# Antibody mutations against an AraC family regulator

This site asks a binder to cover a helical surface of aliphatic and aromatic side chains while accommodating the polar and charged groups among them. The target is an AraC family transcriptional regulator from Desulfosporosinus sp. I2, possibly a single domain of it, and the binder is an antibody Fv.

Target sequence: MSKYSLIRQFENSLGLSPHQYIINLRVNYAKNLLKGNKSISEIAVESAFYDQSHFIKCFKEYTGVTPKKYKN

Starting Fv: VH: EVQLVESGGGLVQPGGSLRLSCAASGFTIRDSYMHWVRQAPGKGLEWVASILADGGETSYADSVKGRFTISADTSKNTAYLQMNSLRAEDTAVYYCARSLWYSGVYFGSFAYWGQGTLVTVSS VL: DIQMTQSPSSLSASVGDRVTITCRASQSILSESAWYQQKPGKAPKLLIYSDDKRPSGVPSRFSGSRSGTDFTLTISSLQPEDFATYYCQQSFILFLISTFGQGTKVEIK

Numbering is sequential along each chain. Binder residues are marked heavy or light, and unmarked residues belong to the target. All structures are computed, and every outcome is a judgment of a modelled interface rather than a measurement. Each variant is compared with the template, the best design up to that point.

## Heavy Y102M

Heavy Y102M is predicted to be harmless, but brings no gain. Neither tyrosine nor methionine holds a lasting target contact from this CDR-H3 position, which may explain the indifference even though the binder moves. The starting design remains the template.

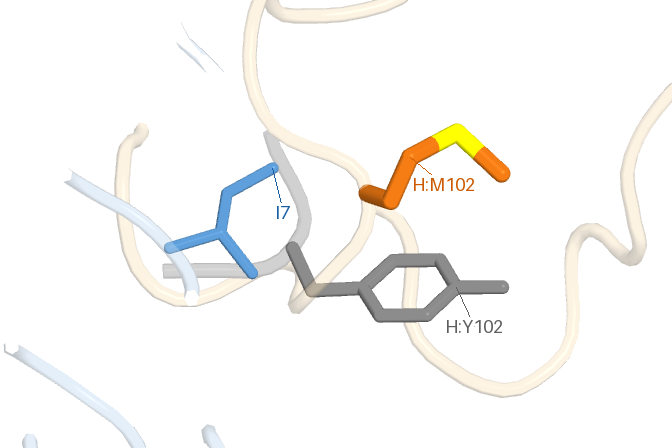
Heavy Y102M near target I7, with the old binder overlaid on the new pose; in the close-ups, old side chains are gray, new ones orange and target residues blue. Throughout, dashed lines are the polar contacts of just the one model drawn; the text goes by what most predictions agree on, which may be fewer bonds.

## Heavy F27S, L52F and E57Y

With heavy F27S, L52F and E57Y, predicted binding is far weaker, and the model cannot place the variant reliably. In the template's CDR-H2, heavy L52 rests against P18 and H19, and heavy E57 forms a salt bridge with R26. Phenylalanine adds bulk at the first position, and tyrosine removes the charge at the second. Heavy F27 in CDR-H1 makes no regular target contact but may support its loop. Any of the three could be responsible, and none is kept.

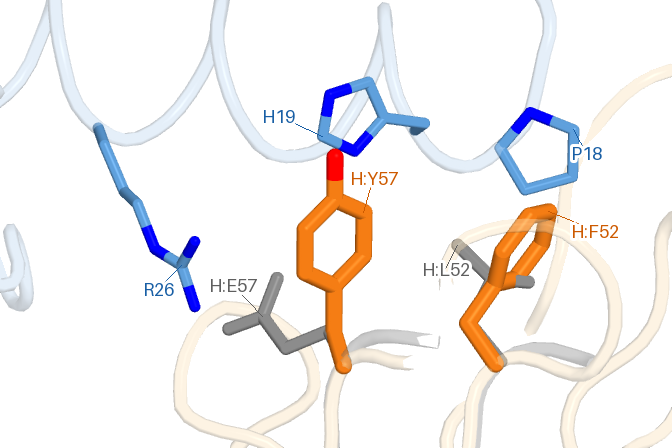
Heavy E57Y and L52F with target P18, H19 and R26, superimposed on the template's pose.

## Heavy T28R, heavy E57D and light I93Y

Heavy T28R, heavy E57D and light I93Y give a much poorer predicted binder, with no dependable placement. Heavy T28 in CDR-H1 has no stable contact to lose. Aspartate keeps the charge of heavy E57 but may be too short to reach R26, while tyrosine may crowd I22 and L25, where light I93 of CDR-L3 sits. The effects cannot be separated, and the template stands.

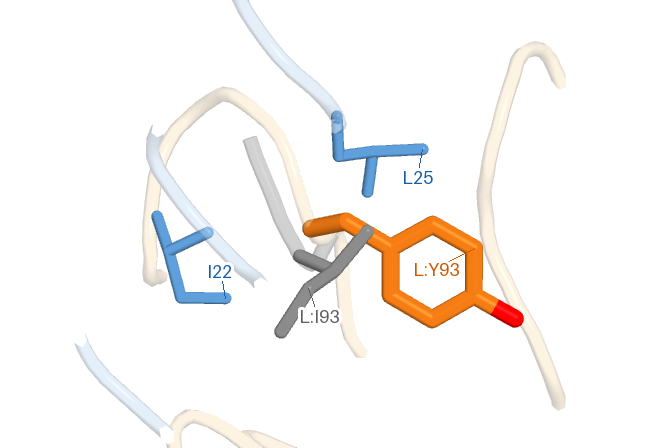
Light I93Y with target I22 and L25, superimposed on the template's pose.

## Heavy Y33F

Heavy Y33F makes a better predicted binder. The CDR-H1 tyrosine only grazes P18 and I22, whereas phenylalanine settles against I22 as the binder repositions. Removing the hydroxyl plausibly lets the ring approach this nonpolar patch without burying a polar group. This variant becomes the template.

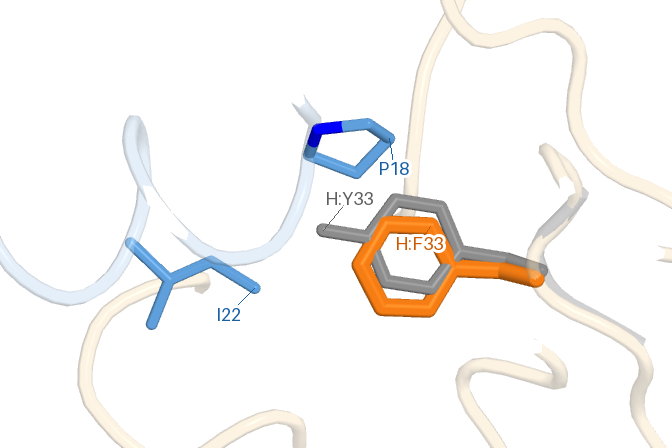
Heavy Y33F beside target P18 and I22, with the old binder overlaid on the new pose.

## Heavy W101F, light L30I and light I93R

Together, heavy W101F, light L30I and light I93R are predicted to be damaging. In CDR-H3, the smaller ring keeps the tryptophan's contact with Y21 but loses P18. In CDR-L1, isoleucine meets Y29 as leucine does. Light I93 lies against Y21, I22 and L25, but arginine only brushes the last two in the altered pose. Thinner hydrophobic coverage is a likely cause, though no single mutation can be blamed. The set is dropped.

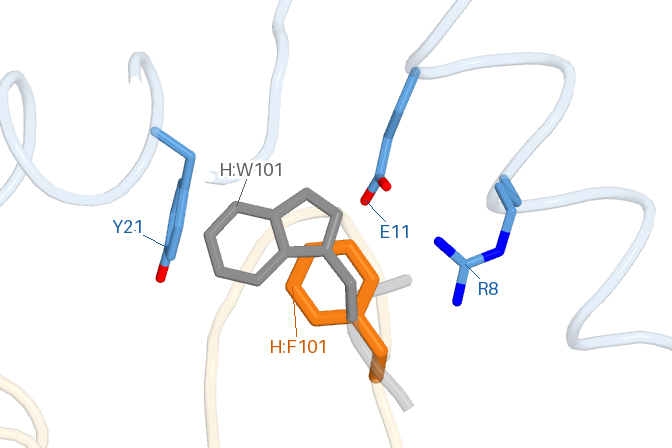
Heavy W101F with target R8, E11 and Y21, the old binder overlaid on the new pose.

## Light I93T

Light I93T is predicted to be tolerated, leaving the template unchanged. Threonine retains L25 but gives up Y21 and I22, and as the binder adjusts, light E32 leaves Y4. The contacts do not explain why these losses cost so little, although threonine does preserve isoleucine's β-branched shape.

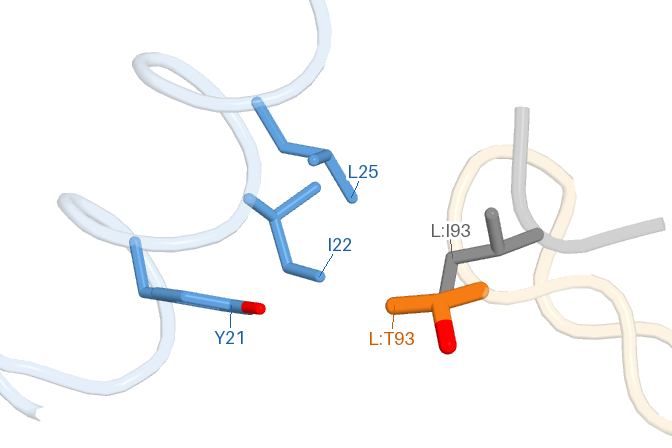
Light I93T with target Y21, I22 and L25.

## Light L94Y

By the model, light L94Y is less likely to bind. Like leucine, tyrosine at this CDR-L3 position contacts L25, R26 and Y29 and keeps a backbone hydrogen bond to R26. However, the binder moves, and both heavy F33 and light I93 lose I22. The larger ring seems to be accommodated at the expense of packing elsewhere, so leucine stays.

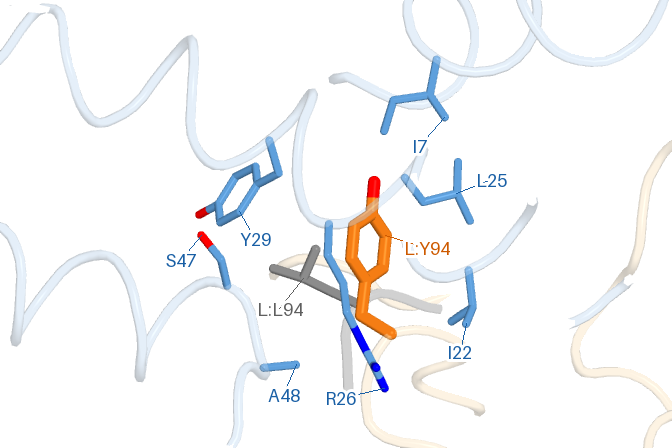
Light L94Y among target I7, I22, L25, R26, Y29, S47 and A48.

## Heavy F33W

Predicted binding is weaker with heavy F33W. Tryptophan loses phenylalanine's hold on I22 and finds no consistent replacement. In the rearranged complex, heavy W101 gains Y4 and heavy V105 gains E11, but heavy L52 loses H19, light I93 loses I22, and the salt bridge from heavy E57 to R26 breaks. The indole is probably too large for this spot, and phenylalanine is retained.

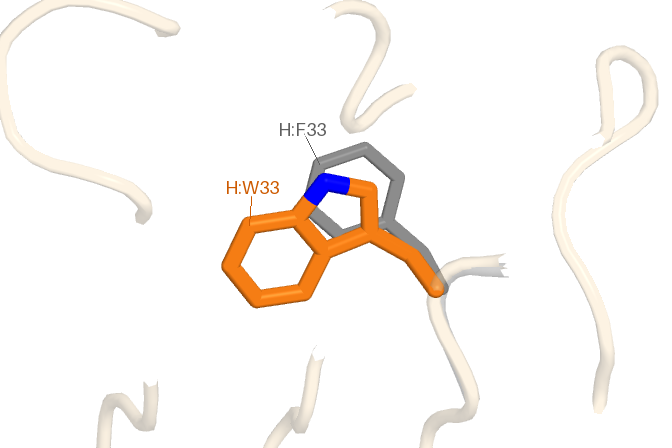
Heavy F33W, with the old binder overlaid on the new pose and no target residue near enough to draw.

## Light L30N

Light L30N is predicted to be advantageous. Asparagine lies against Y29 just as leucine does, while the binder shifts and light E32 loses Y4. These contacts do not account for the gain, though a small amide might suit the surroundings of a tyrosine that offers a hydroxyl as well as a ring. The mutation joins heavy Y33F in the template.

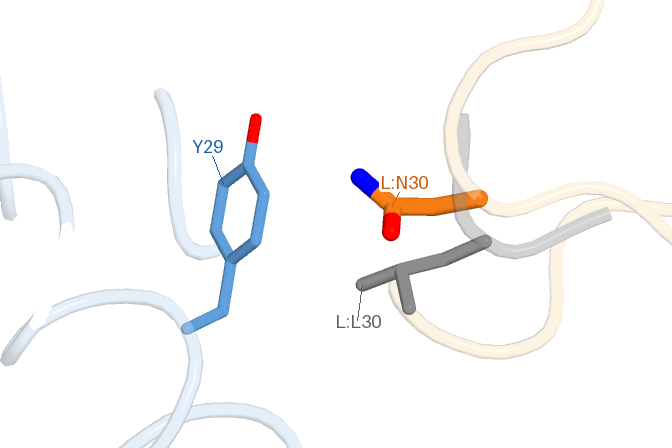
Light L30N beside target Y29, with the old binder overlaid on the new pose.

## Heavy L52T, heavy V105M and light L94D

Combining heavy L52T, heavy V105M and light L94D is predicted to be very harmful, and no trustworthy complex emerges. Threonine offers less nonpolar surface to P18 and H19, and methionine lengthens the CDR-H3 side chain that meets Y21. Aspartate puts a charge where light L94 covers L25, R26 and Y29, and the nearby arginine may not repay the cost of burying it. The culprit is unresolved, and all three are discarded.

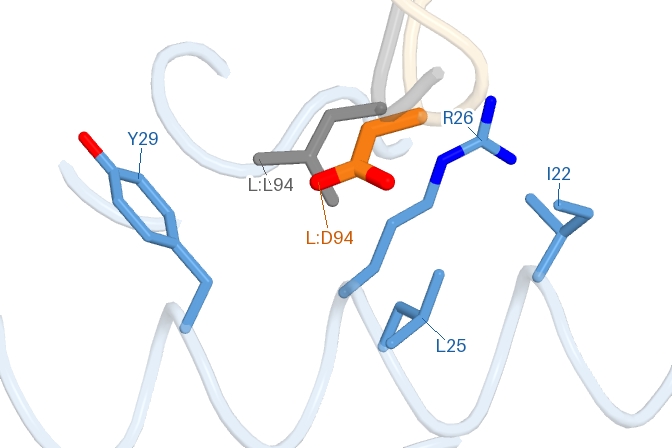
Light L94D with target I22, L25, R26 and Y29, superimposed on the template's pose.

## Light I93L

Light I93L yields a poorer predicted binder. Leucine adds Y21 to the I22 and L25 contacts that isoleucine makes in this template, but the binder moves and light N30 loses Y29. Since threonine is tolerated in the earlier template, branching next to the backbone may matter more here than extra hydrophobic contact. Isoleucine stays.

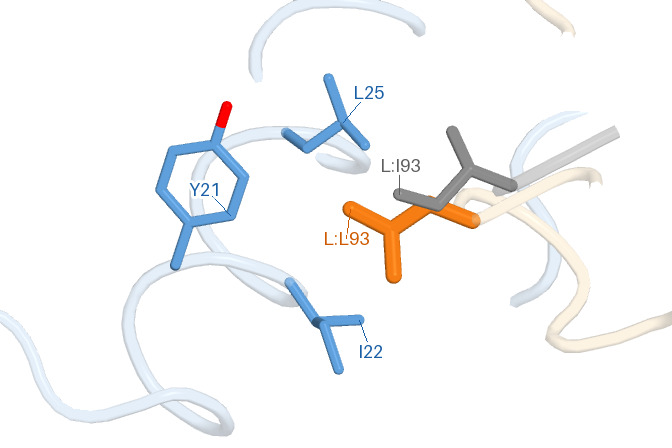
Light I93L with target Y21, I22 and L25.

## Heavy W101H, heavy S103M and light L96W

The variant with heavy W101H, heavy S103M and light L96W is far less likely to bind, by the model, which finds no convincing arrangement for it. In this template, heavy W101 has no persistent contact, heavy S103 skims F10, and light L96 skims R26. Such faint contacts do not explain the drop. The changes in size may distort CDR-H3 or CDR-L3, and none is carried forward.

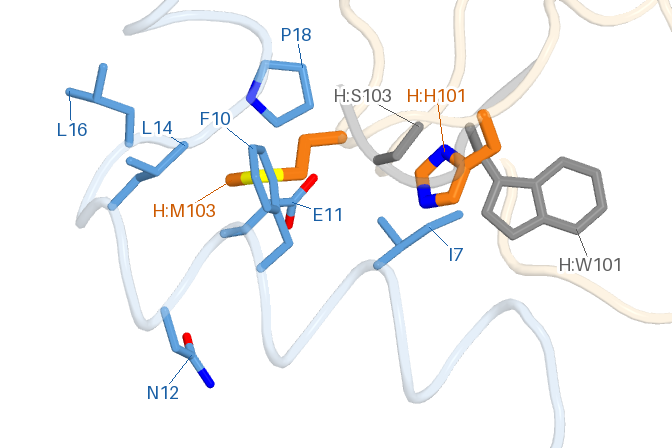
Heavy W101H and S103M with target I7, F10, E11, N12, L14, L16 and P18, superimposed on the template's pose.

## Heavy F33Y

Heavy F33Y, a return to the starting residue, makes predicted binding much weaker. The binder shifts, and the ring's firm contact with I22 fades to a glancing one. The hydroxyl is thus disfavored with either leucine or asparagine at light 30, supporting the inference that this patch prefers a purely nonpolar ring. The template keeps phenylalanine.

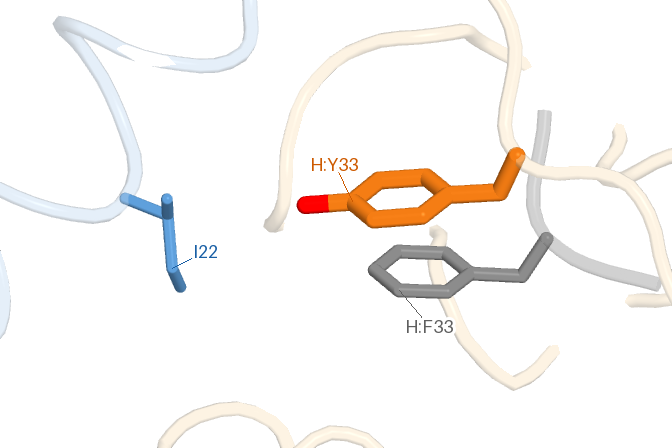
Heavy F33Y beside target I22.

## Heavy L52Q, G104N and Y112F

As a group, heavy L52Q, G104N and Y112F are predicted to be harmful. In a changed pose, glutamine keeps P18 and H19 and adds I22. In CDR-H3, asparagine meets Q9 where glycine only just reaches F10, and neither ring at heavy 112 engages the target consistently. The added contacts do not explain the loss. Burying an amide against nonpolar residues or sacrificing glycine's flexibility could each contribute. The template is unchanged.

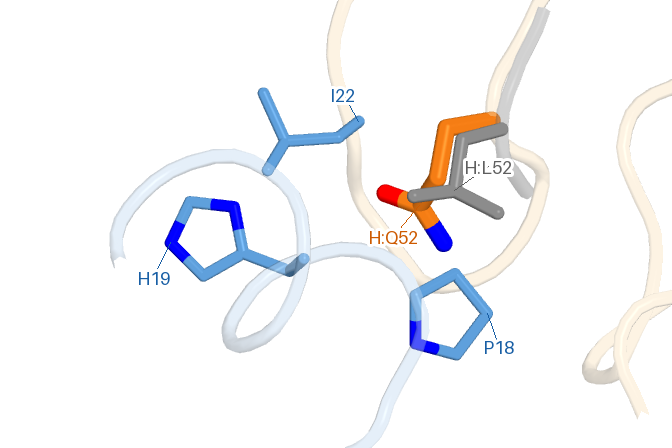
Heavy L52Q with target P18, H19 and I22, the old binder overlaid on the new pose.

## Heavy L52I, V105E and F107Y

Predicted binding is stronger with heavy L52I, V105E and F107Y. Isoleucine keeps P18 and trades H19 for I22, a good chemical match. Glutamate maintains valine's contact with Y21, perhaps through its methylene groups. In CDR-H3, tyrosine reaches M1, whereas heavy F107 has no regular partner. The binder resettles, and light I93 loses L25. No mutation can take individual credit, and all three enter the template.

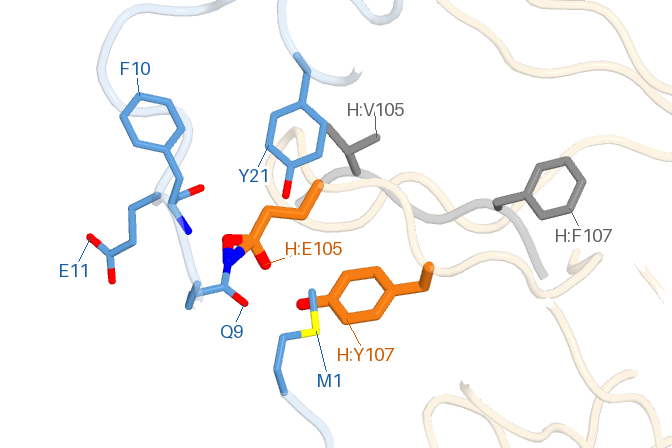
Heavy V105E and F107Y with target M1, Q9, F10, E11 and Y21, the old binder overlaid on the new pose.

## The resulting design

The best design overall carries heavy Y33F, L52I, V105E and F107Y with light L30N. It is a far better predicted binder than the start, although its modelled interface is only moderately confident.

Final Fv: VH: EVQLVESGGGLVQPGGSLRLSCAASGFTIRDSFMHWVRQAPGKGLEWVASIIADGGETSYADSVKGRFTISADTSKNTAYLQMNSLRAEDTAVYYCARSLWYSGEYYGSFAYWGQGTLVTVSS VL: DIQMTQSPSSLSASVGDRVTITCRASQSINSESAWYQQKPGKAPKLLIYSDDKRPSGVPSRFSGSRSGTDFTLTISSLQPEDFATYYCQQSFILFLISTFGQGTKVEIK

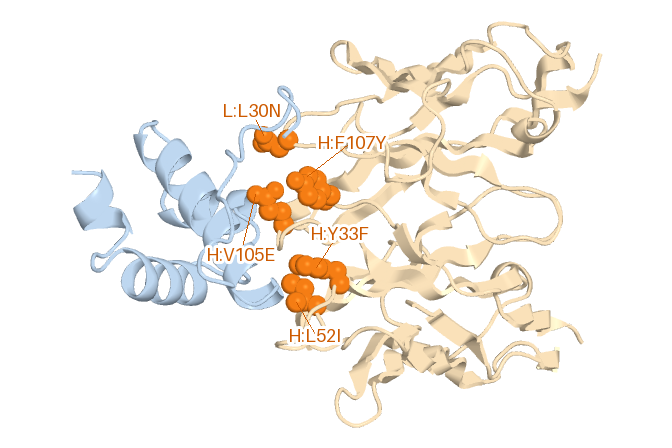
The whole final complex, with the target pale blue, the binder pale orange and side chains that differ from the start as orange spheres.

## What the predictions favor at this site

The predictions favor nonpolar side chains of moderate size over P18 and I22. Phenylalanine at heavy 33 has the clearest support, and in the final model it rests on P18 while heavy I52 covers both residues. Heavy W101, E105 and Y106 surround Y21. Light L94 spans I7, L25, R26 and Y29, and light F95 lies against E46 and A48. At light 93, a β-branched residue appears preferable.

Polar groups complete the modelled interface. Heavy E57 pairs with R26, and heavy D54 hydrogen-bonds to S17. Asparagine is favored over leucine at light 30, where it ends up hydrogen-bonding to Y29 and the backbones of Y4 and L6. Light D51, light R66 in the framework and heavy Y107 meet S2, Y4 and M1, respectively.

The predictions argue against tyrosine or tryptophan at heavy 33, tyrosine at light 94 and leucine at light 93. Replacing heavy E57 or adding charge at light 93 or 94 also looks risky, though that evidence comes only from combined mutations. A new local contact deserves caution whenever it pulls other residues away from I22, R26 or Y29.